# A nanobody against 3-hydroxyisobutyrate dehydrogenase

The target is 3-hydroxyisobutyrate dehydrogenase from leotiomyceta.

Target sequence: MGKRVLHCGVQGTGLSAKLANNYLLAINNIATAEAMNLGIRWGLEPKTLANIINVSTGRCWPSEVNNPVNGVVETAPAGRDYAGGFGISLMKKDLKLAIVAAEEAQAKLELGARAREVYEEAEQLESCKGRDFSVIYRFLGGKE

Starting nanobody, numbered sequentially along the chain: EVQLVESGGGLVQAGGSLRLSCVASGIDFDLERVAWYRQPPGNERDWVATIQDKEKGDADSVKGRFTVSRDNAKNTLYLQMNSLEPEDTATYYCWDRFRSIWGQGTLVTVSS

Folding the sequences together gives this model.
Amino acid sequence: MGKRVLHCGVQGTGLSAKLANNYLLAINNIATAEAMNLGIRWGLEPKTLANIINVSTGRCWPSEVNNPVNGVVETAPAGRDYAGGFGISLMKKDLKLAIVAAEEAQAKLELGARAREVYEEAEQLESCKGRDFSVIYRFLGGKE
Amino acid sequence: EVQLVESGGGLVQAGGSLRLSCVASGIDFDLERVAWYRQPPGNERDWVATIQDKEKGDADSVKGRFTVSRDNAKNTLYLQMNSLEPEDTATYYCWDRFRSIWGQGTLVTVSS
């Protein structure tokens, strides 16, 4: 049981679902950071923007629960210098696993390679290393 | 027009060194948003190294061997490559993240 059993029968079903979810999570995390940064640079109030997104079709777990902008979600890591939470290196690892599994299944992940590169770059910067994966907002140059 | 021009590639024996340059022109360019990528023959491109703000990052595969640096007055990003290995053979690209533009690349070939 020490090997990665990502594609073995019935026992692999739960892992496959986790990898698919975490691929989606990886993309939504970057998109949420980009959307918040875009709207804030346009002059929108961060809490107002997040409230609009969270009642609209663009809502996702990153935008609602783990919002990357300090002060938007009081309990999110962004309010504590992105300490704790789900580490950026763990997100990168899950994304790499999802990409490999997708290649084996002959499923194209059009955004997969670019998202991997974003996490690879960010996790090597001191300001982002070791922090919650929502720190991508900082990586993008978002206003803090 | 914005351009990124890489230079300094060539053929080098394993264990050798090369210094790559990427000169940016065409706008008031913030080199803090430029990175080095490489594409090995027949493979997808890989991130190599980035300077952003006052910090640097590099890929594990080149850590300790490659050093990224910049000269903002010359709008130039550098990659010093030491202890080159055959697996470092690739076309090296400078990439502007903010504008999503690539240079034309410079080929580095490391022979054993």

All structures and effects on binding described here come from computation, not from measurement.

## CDR2 and its CDR1 neighbor

The first variant, G57L in the nanobody's CDR2, is predicted to weaken binding greatly. G57 only grazes target Q124 and L125, where a helix gives way to a loop, and with leucine there the nanobody can no longer be placed reliably. Glycine may be needed for its small size or for the backbone angles it allows, since its contacts alone would not explain the loss.

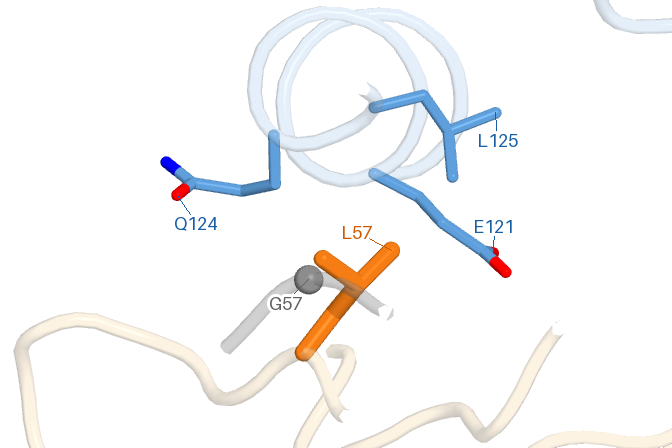
G57L near target E121, Q124 and L125, with the old residue in gray, the new one in orange and the target's residues in blue. Here and below, any dashes link polar atoms that lie close in one sampled model; some don't hold up in repeat predictions, and the text doesn't count them.

With E55R, also in CDR2, predicted binding is much weaker than for the starting design. E55 rests against target L125 and hydrogen-bonds to the backbone of E126 and S127, as well as to the S127 side chain. A carboxylate suits such a loop because it accepts hydrogen bonds from amides and hydroxyls. Arginine is a donor and presumably cannot take over that role, and its complex is left uncertain.

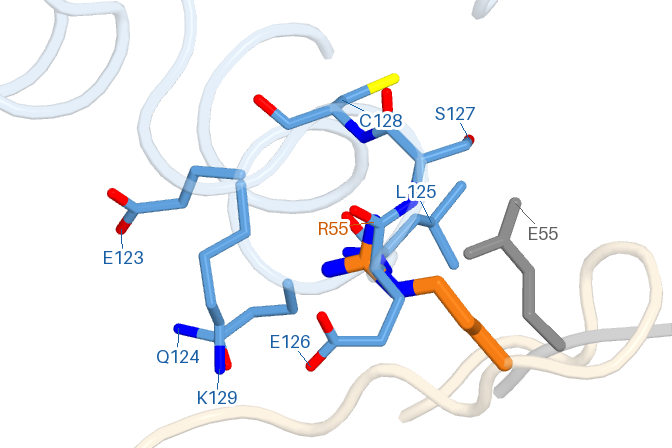
E55R laid onto the earlier design's pose, beside target residues E123 through K129.

R33S, in CDR1, is far inferior to the start by the score. The arginine makes only glancing contact with target G141, yet the serine variant has no dependable binding mode. A long side chain may be needed to reach this edge of the site, although so faint a contact is thin evidence.

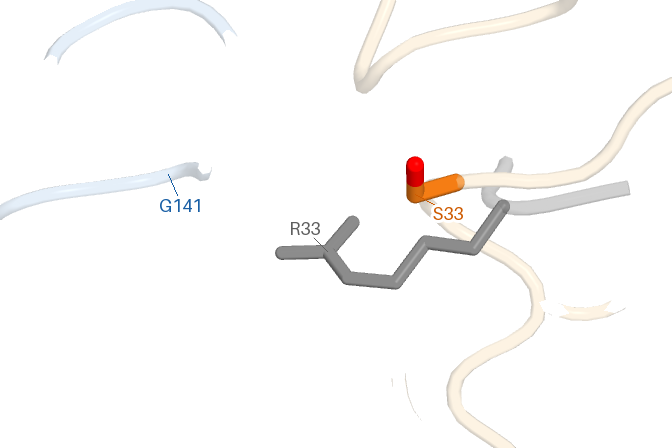
R33S with target G141.

Back in CDR2, K56P makes predicted binding much weaker. K56 just brushes target Q124 and L125, and the proline variant cannot be positioned with confidence. Proline restricts the backbone and removes its amide hydrogen, which could distort the stretch that presents the nanobody's E55 to the target.

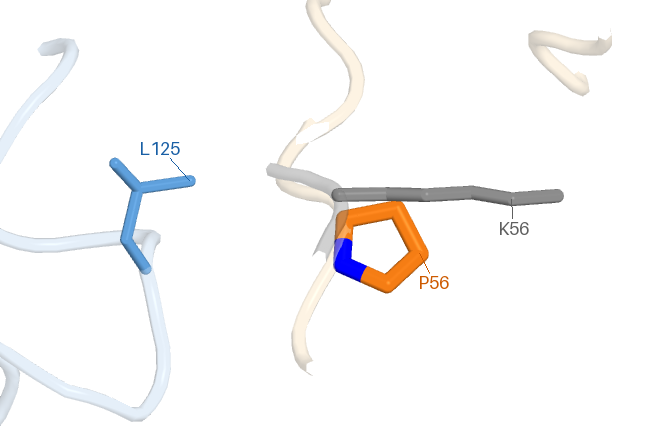
K56P superimposed on the earlier design's pose, near target L125.

E55L is predicted to weaken binding sharply relative to the start. Leucine could in principle keep the glutamate's packing against target L125, but its side chain cannot hydrogen-bond to E126 or S127. No trustworthy complex emerges, which suggests that a nonpolar contact is not enough here.

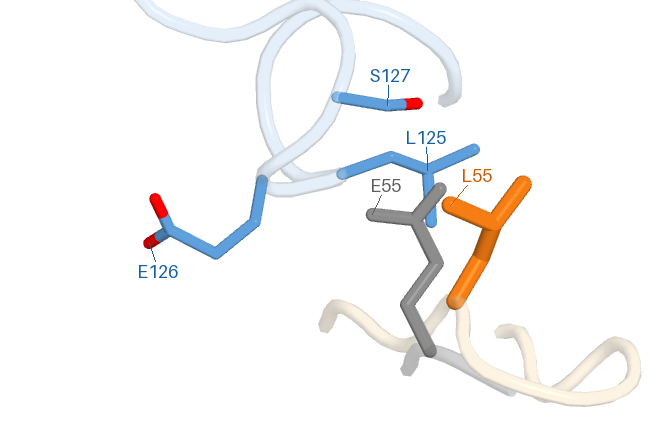
E55L laid onto the earlier design's pose, with target L125, E126 and S127.

## CDR3 and CDR2 along the target's helices and loop

The CDR3 substitution R97I is far inferior by the score. In the starting design R97 lies against target F139, whereas with isoleucine the nanobody's placement is unresolved. Arginine offers an aromatic ring both a long aliphatic stem and a flat guanidinium group. The shorter, branched isoleucine may lack the reach, and it also removes a positive charge near target E121.

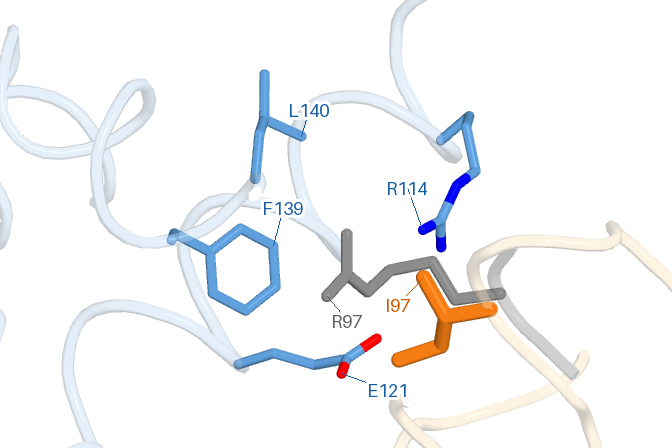
R97I overlaid on the earlier design's pose, with target R114, E121, F139 and L140.

For E55Y in CDR2, predicted binding is much weaker than at the start. The glutamate's hold on target L125, E126 and S127 gives way to an uncertain arrangement. Tyrosine has a hydroxyl, but carries it at the end of a bulky, rigid ring. Taken with arginine and leucine, it suggests that this target loop wants a compact group able to accept several hydrogen bonds.

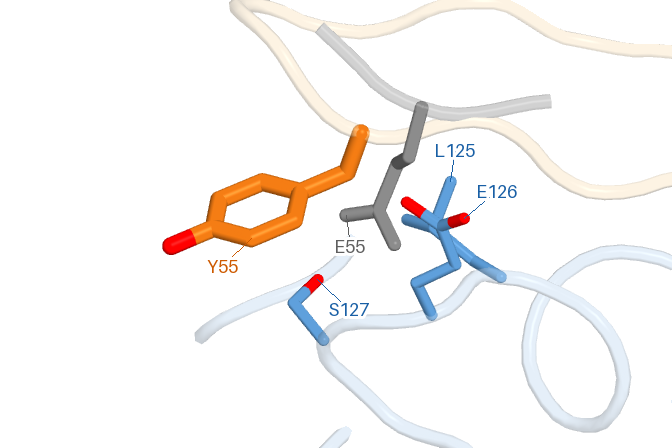
E55Y beside target L125, E126 and S127.

W95D, in CDR3, is predicted to weaken binding severely. W95 leans on target R114, the kind of pairing in which a broad aromatic face can stabilize a positive charge. Aspartate might seem a natural partner for arginine, but the variant yields no reliable complex. It probably offers too little surface, and it brings a negative charge toward a helix that also bears target E117 and E121.

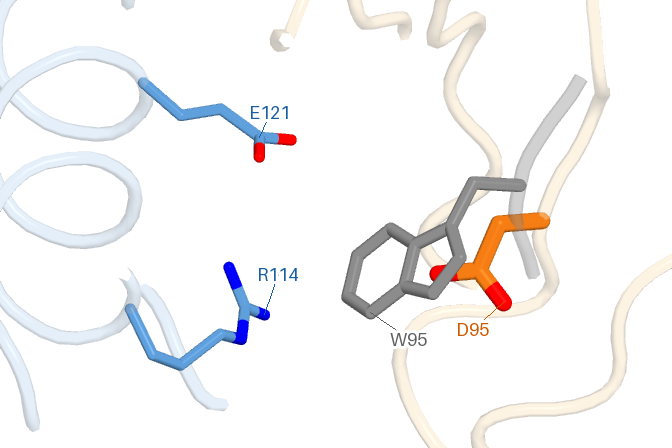
W95D with target R114 and E121.

## CDR1 and CDR2 around target L125 and F139

K56T, in CDR2, is predicted to strengthen binding over the start, and it is carried forward in the best design so far. Threonine skims target Q124 and L125 just as lysine does, so the contacts do not explain the gain. One possibility is that a β-branched residue favors a local backbone shape that holds the nanobody's E55 in position.

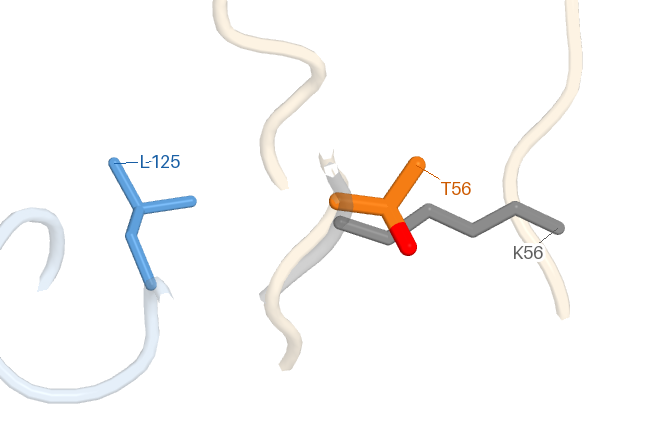
K56T near target L125.

Adding the CDR1 substitution R33H to that design makes predicted binding much weaker. With T56 present, R33 hydrogen-bonds to the backbone of target L140, while the histidine variant has no well-defined placement. Histidine is shorter and usually neutral, so it may be a poor stand-in for an arginine reaching toward a backbone carbonyl.

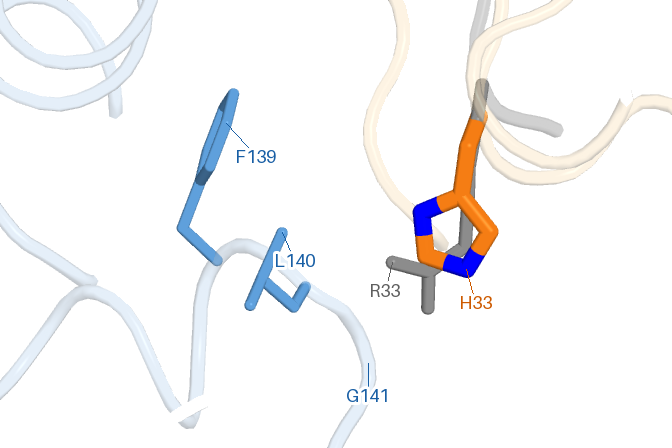
R33H with target F139, L140 and G141.

Q52A, in CDR2, is superior by the score and joins K56T in the best design so far. Q52 sits against target L125 and F139 and hydrogen-bonds to the F139 backbone. Alanine keeps only the L125 contact, and a salt bridge between nanobody E44 and target R116 also disappears. With A52 in place, however, nanobody R33 bonds to the F139 backbone. The smaller residue may therefore help by making room for the arginine, despite having fewer contacts of its own.

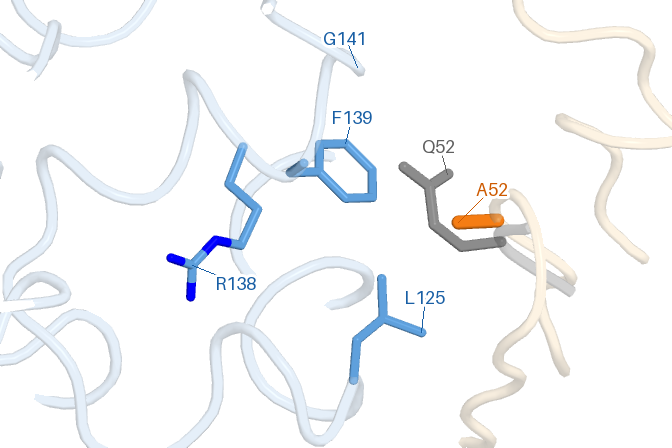
Q52A among target L125, R138, F139 and G141.

R33H, now made in the design carrying both K56T and Q52A, is far inferior by the score. This time the complex can be read: histidine keeps the arginine's hydrogen bond to the backbone of target F139 and adds packing against that residue. These contacts do not account for the drop. They do suggest that the hydrogen bond alone is insufficient, and that arginine's length or charge matters too.

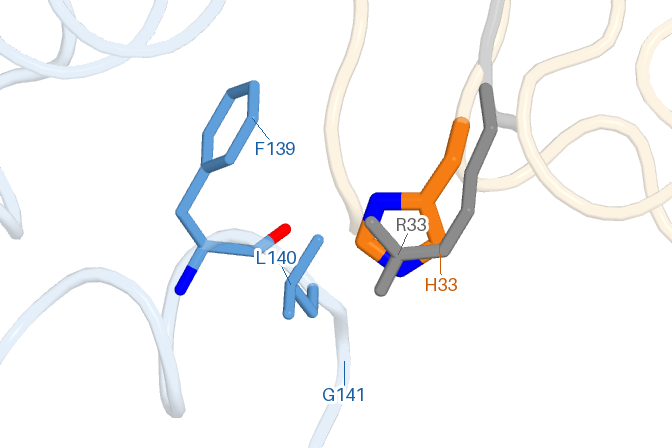
R33H beside target F139, L140 and G141.

The reversion T56K is predicted to weaken binding greatly compared with the best design so far. Both side chains make only marginal contact with target Q124 and L125, so again the interface offers no direct explanation. Threonine is nonetheless preferred to lysine with either glutamine or alanine at nanobody position 52, and it stays.

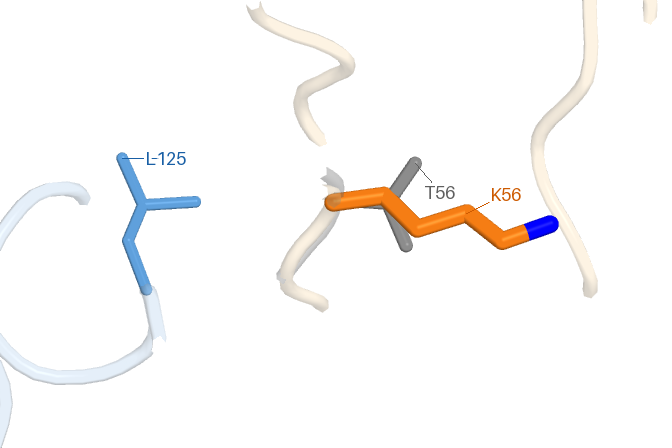
T56K next to target L125.

With R33F, predicted binding is much weaker. Phenylalanine has no side-chain donor to replace the arginine's hydrogen bond to the backbone of target F139, and the variant's position on the target is in doubt. Serine, histidine and phenylalanine all fall well short here, consistent with a need for a long, positively charged donor.

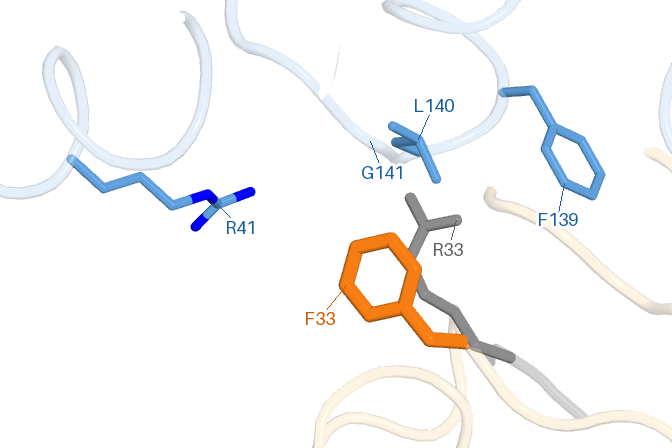
R33F with target R41, F139, L140 and G141.

## The CDRs and the adjoining framework

A35R, at the end of CDR1, is far inferior by the score to the best design so far. Alanine hardly reaches target E121, whereas arginine presses against it and forms a salt bridge. Around that new pair, the interface rearranges. Nanobody Y37 trades its hydrogen bond to target E121 for one to E117, and nanobody R33 loses its bond to the target F139 backbone. Nanobody D60 comes close to the like-charged target E123, while a similar pairing of nanobody E44 with target E103 is relieved. The likely lesson is that E121 already has partners, and that forcing in a bulky new one costs more than the salt bridge returns.

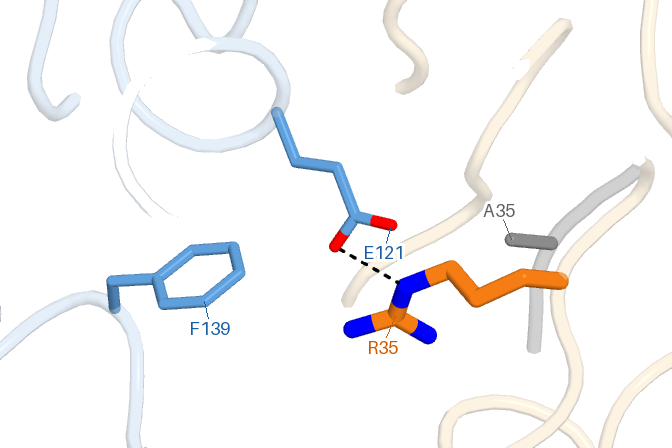
A35R with target E121 and F139.

Predicted binding is stronger with F98L in CDR3, which is kept alongside K56T and Q52A. Neither phenylalanine nor leucine makes a persistent contact with the target. The one change seen is elsewhere, where nanobody E44 no longer sits close to target E103. Less repulsion could help, as could a change in how CDR3 presents W95 and R97, but the contacts at position 98 leave the cause open.

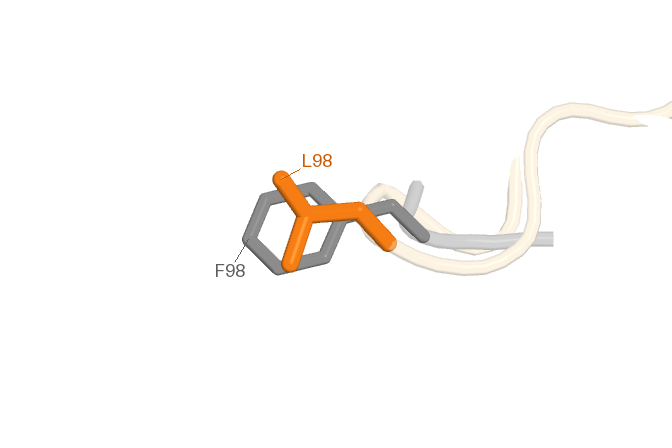
F98L, with no target residue close enough to be drawn.

A52K, in CDR2, is predicted to weaken binding greatly against that design. A52 now only grazes target L125, while lysine lies against both L125 and F139. Nanobody R33, however, loses its hydrogen bond to the target F139 backbone and its packing against L140, and ends up near the like-charged target R41. Nanobody Y37 also loses its packing against target E121. Like glutamine before it, lysine seems to occupy space better used by R33, and its positive charge may push that arginine away as well.

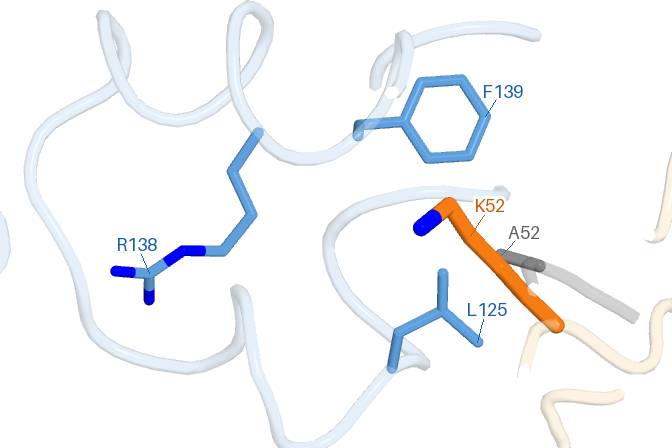
A52K among target L125, R138 and F139.

## The whole interface

The best design overall carries Q52A, K56T and F98L. Its predicted binding is much stronger than that of the start, and its interface is modelled with confidence.

Final sequence: EVQLVESGGGLVQAGGSLRLSCVASGIDFDLERVAWYRQPPGNERDWVATIADKETGDADSVKGRFTVSRDNAKNTLYLQMNSLEPEDTATYYCWDRLRSIWGQGTLVTVSS

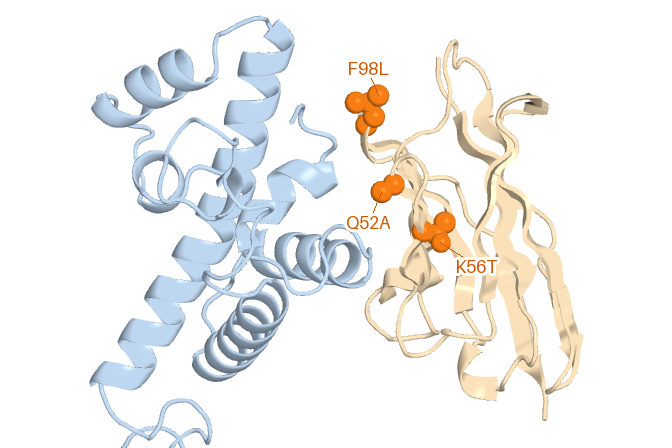
The whole final complex, with the target in pale blue, the nanobody in pale orange and the side chains that differ from the start as orange spheres.

The predictions favor a binder that covers the target helix from R114 to Q124 with aromatic and polar side chains, many of them from the framework. Nanobody Y37 hydrogen-bonds to target R114 and E121 and lies against E117 and E121, while nanobody W47 covers target E120, E121 and Q124. Nanobody R45 forms a salt bridge with target E117, and nanobody T50 and K63 hydrogen-bond to target E121 and Q124, respectively. None of these positions is varied, so their importance is inferred from the structure alone.

In CDR3, the predictions favor tryptophan at 95 against target R114, and arginine at 97, which in the final design meets target F139 and pairs with E121. Both nanobody R45 and R97 are tolerated near the like-charged target R114. The target loop from L125 to S127 is best served by glutamate at nanobody position 55, and target F139 and L140 by arginine at position 33. Every replacement tried at 33, 55, 95 or 97 is predicted to bind much more weakly.

Around these anchors, the predictions favor small nanobody residues at 35, 52 and 57, threonine at 56, and leucine over phenylalanine at 98. They disfavor proline or lysine at 56, and long side chains that gain a contact of their own while displacing the nanobody's R33 or Y37.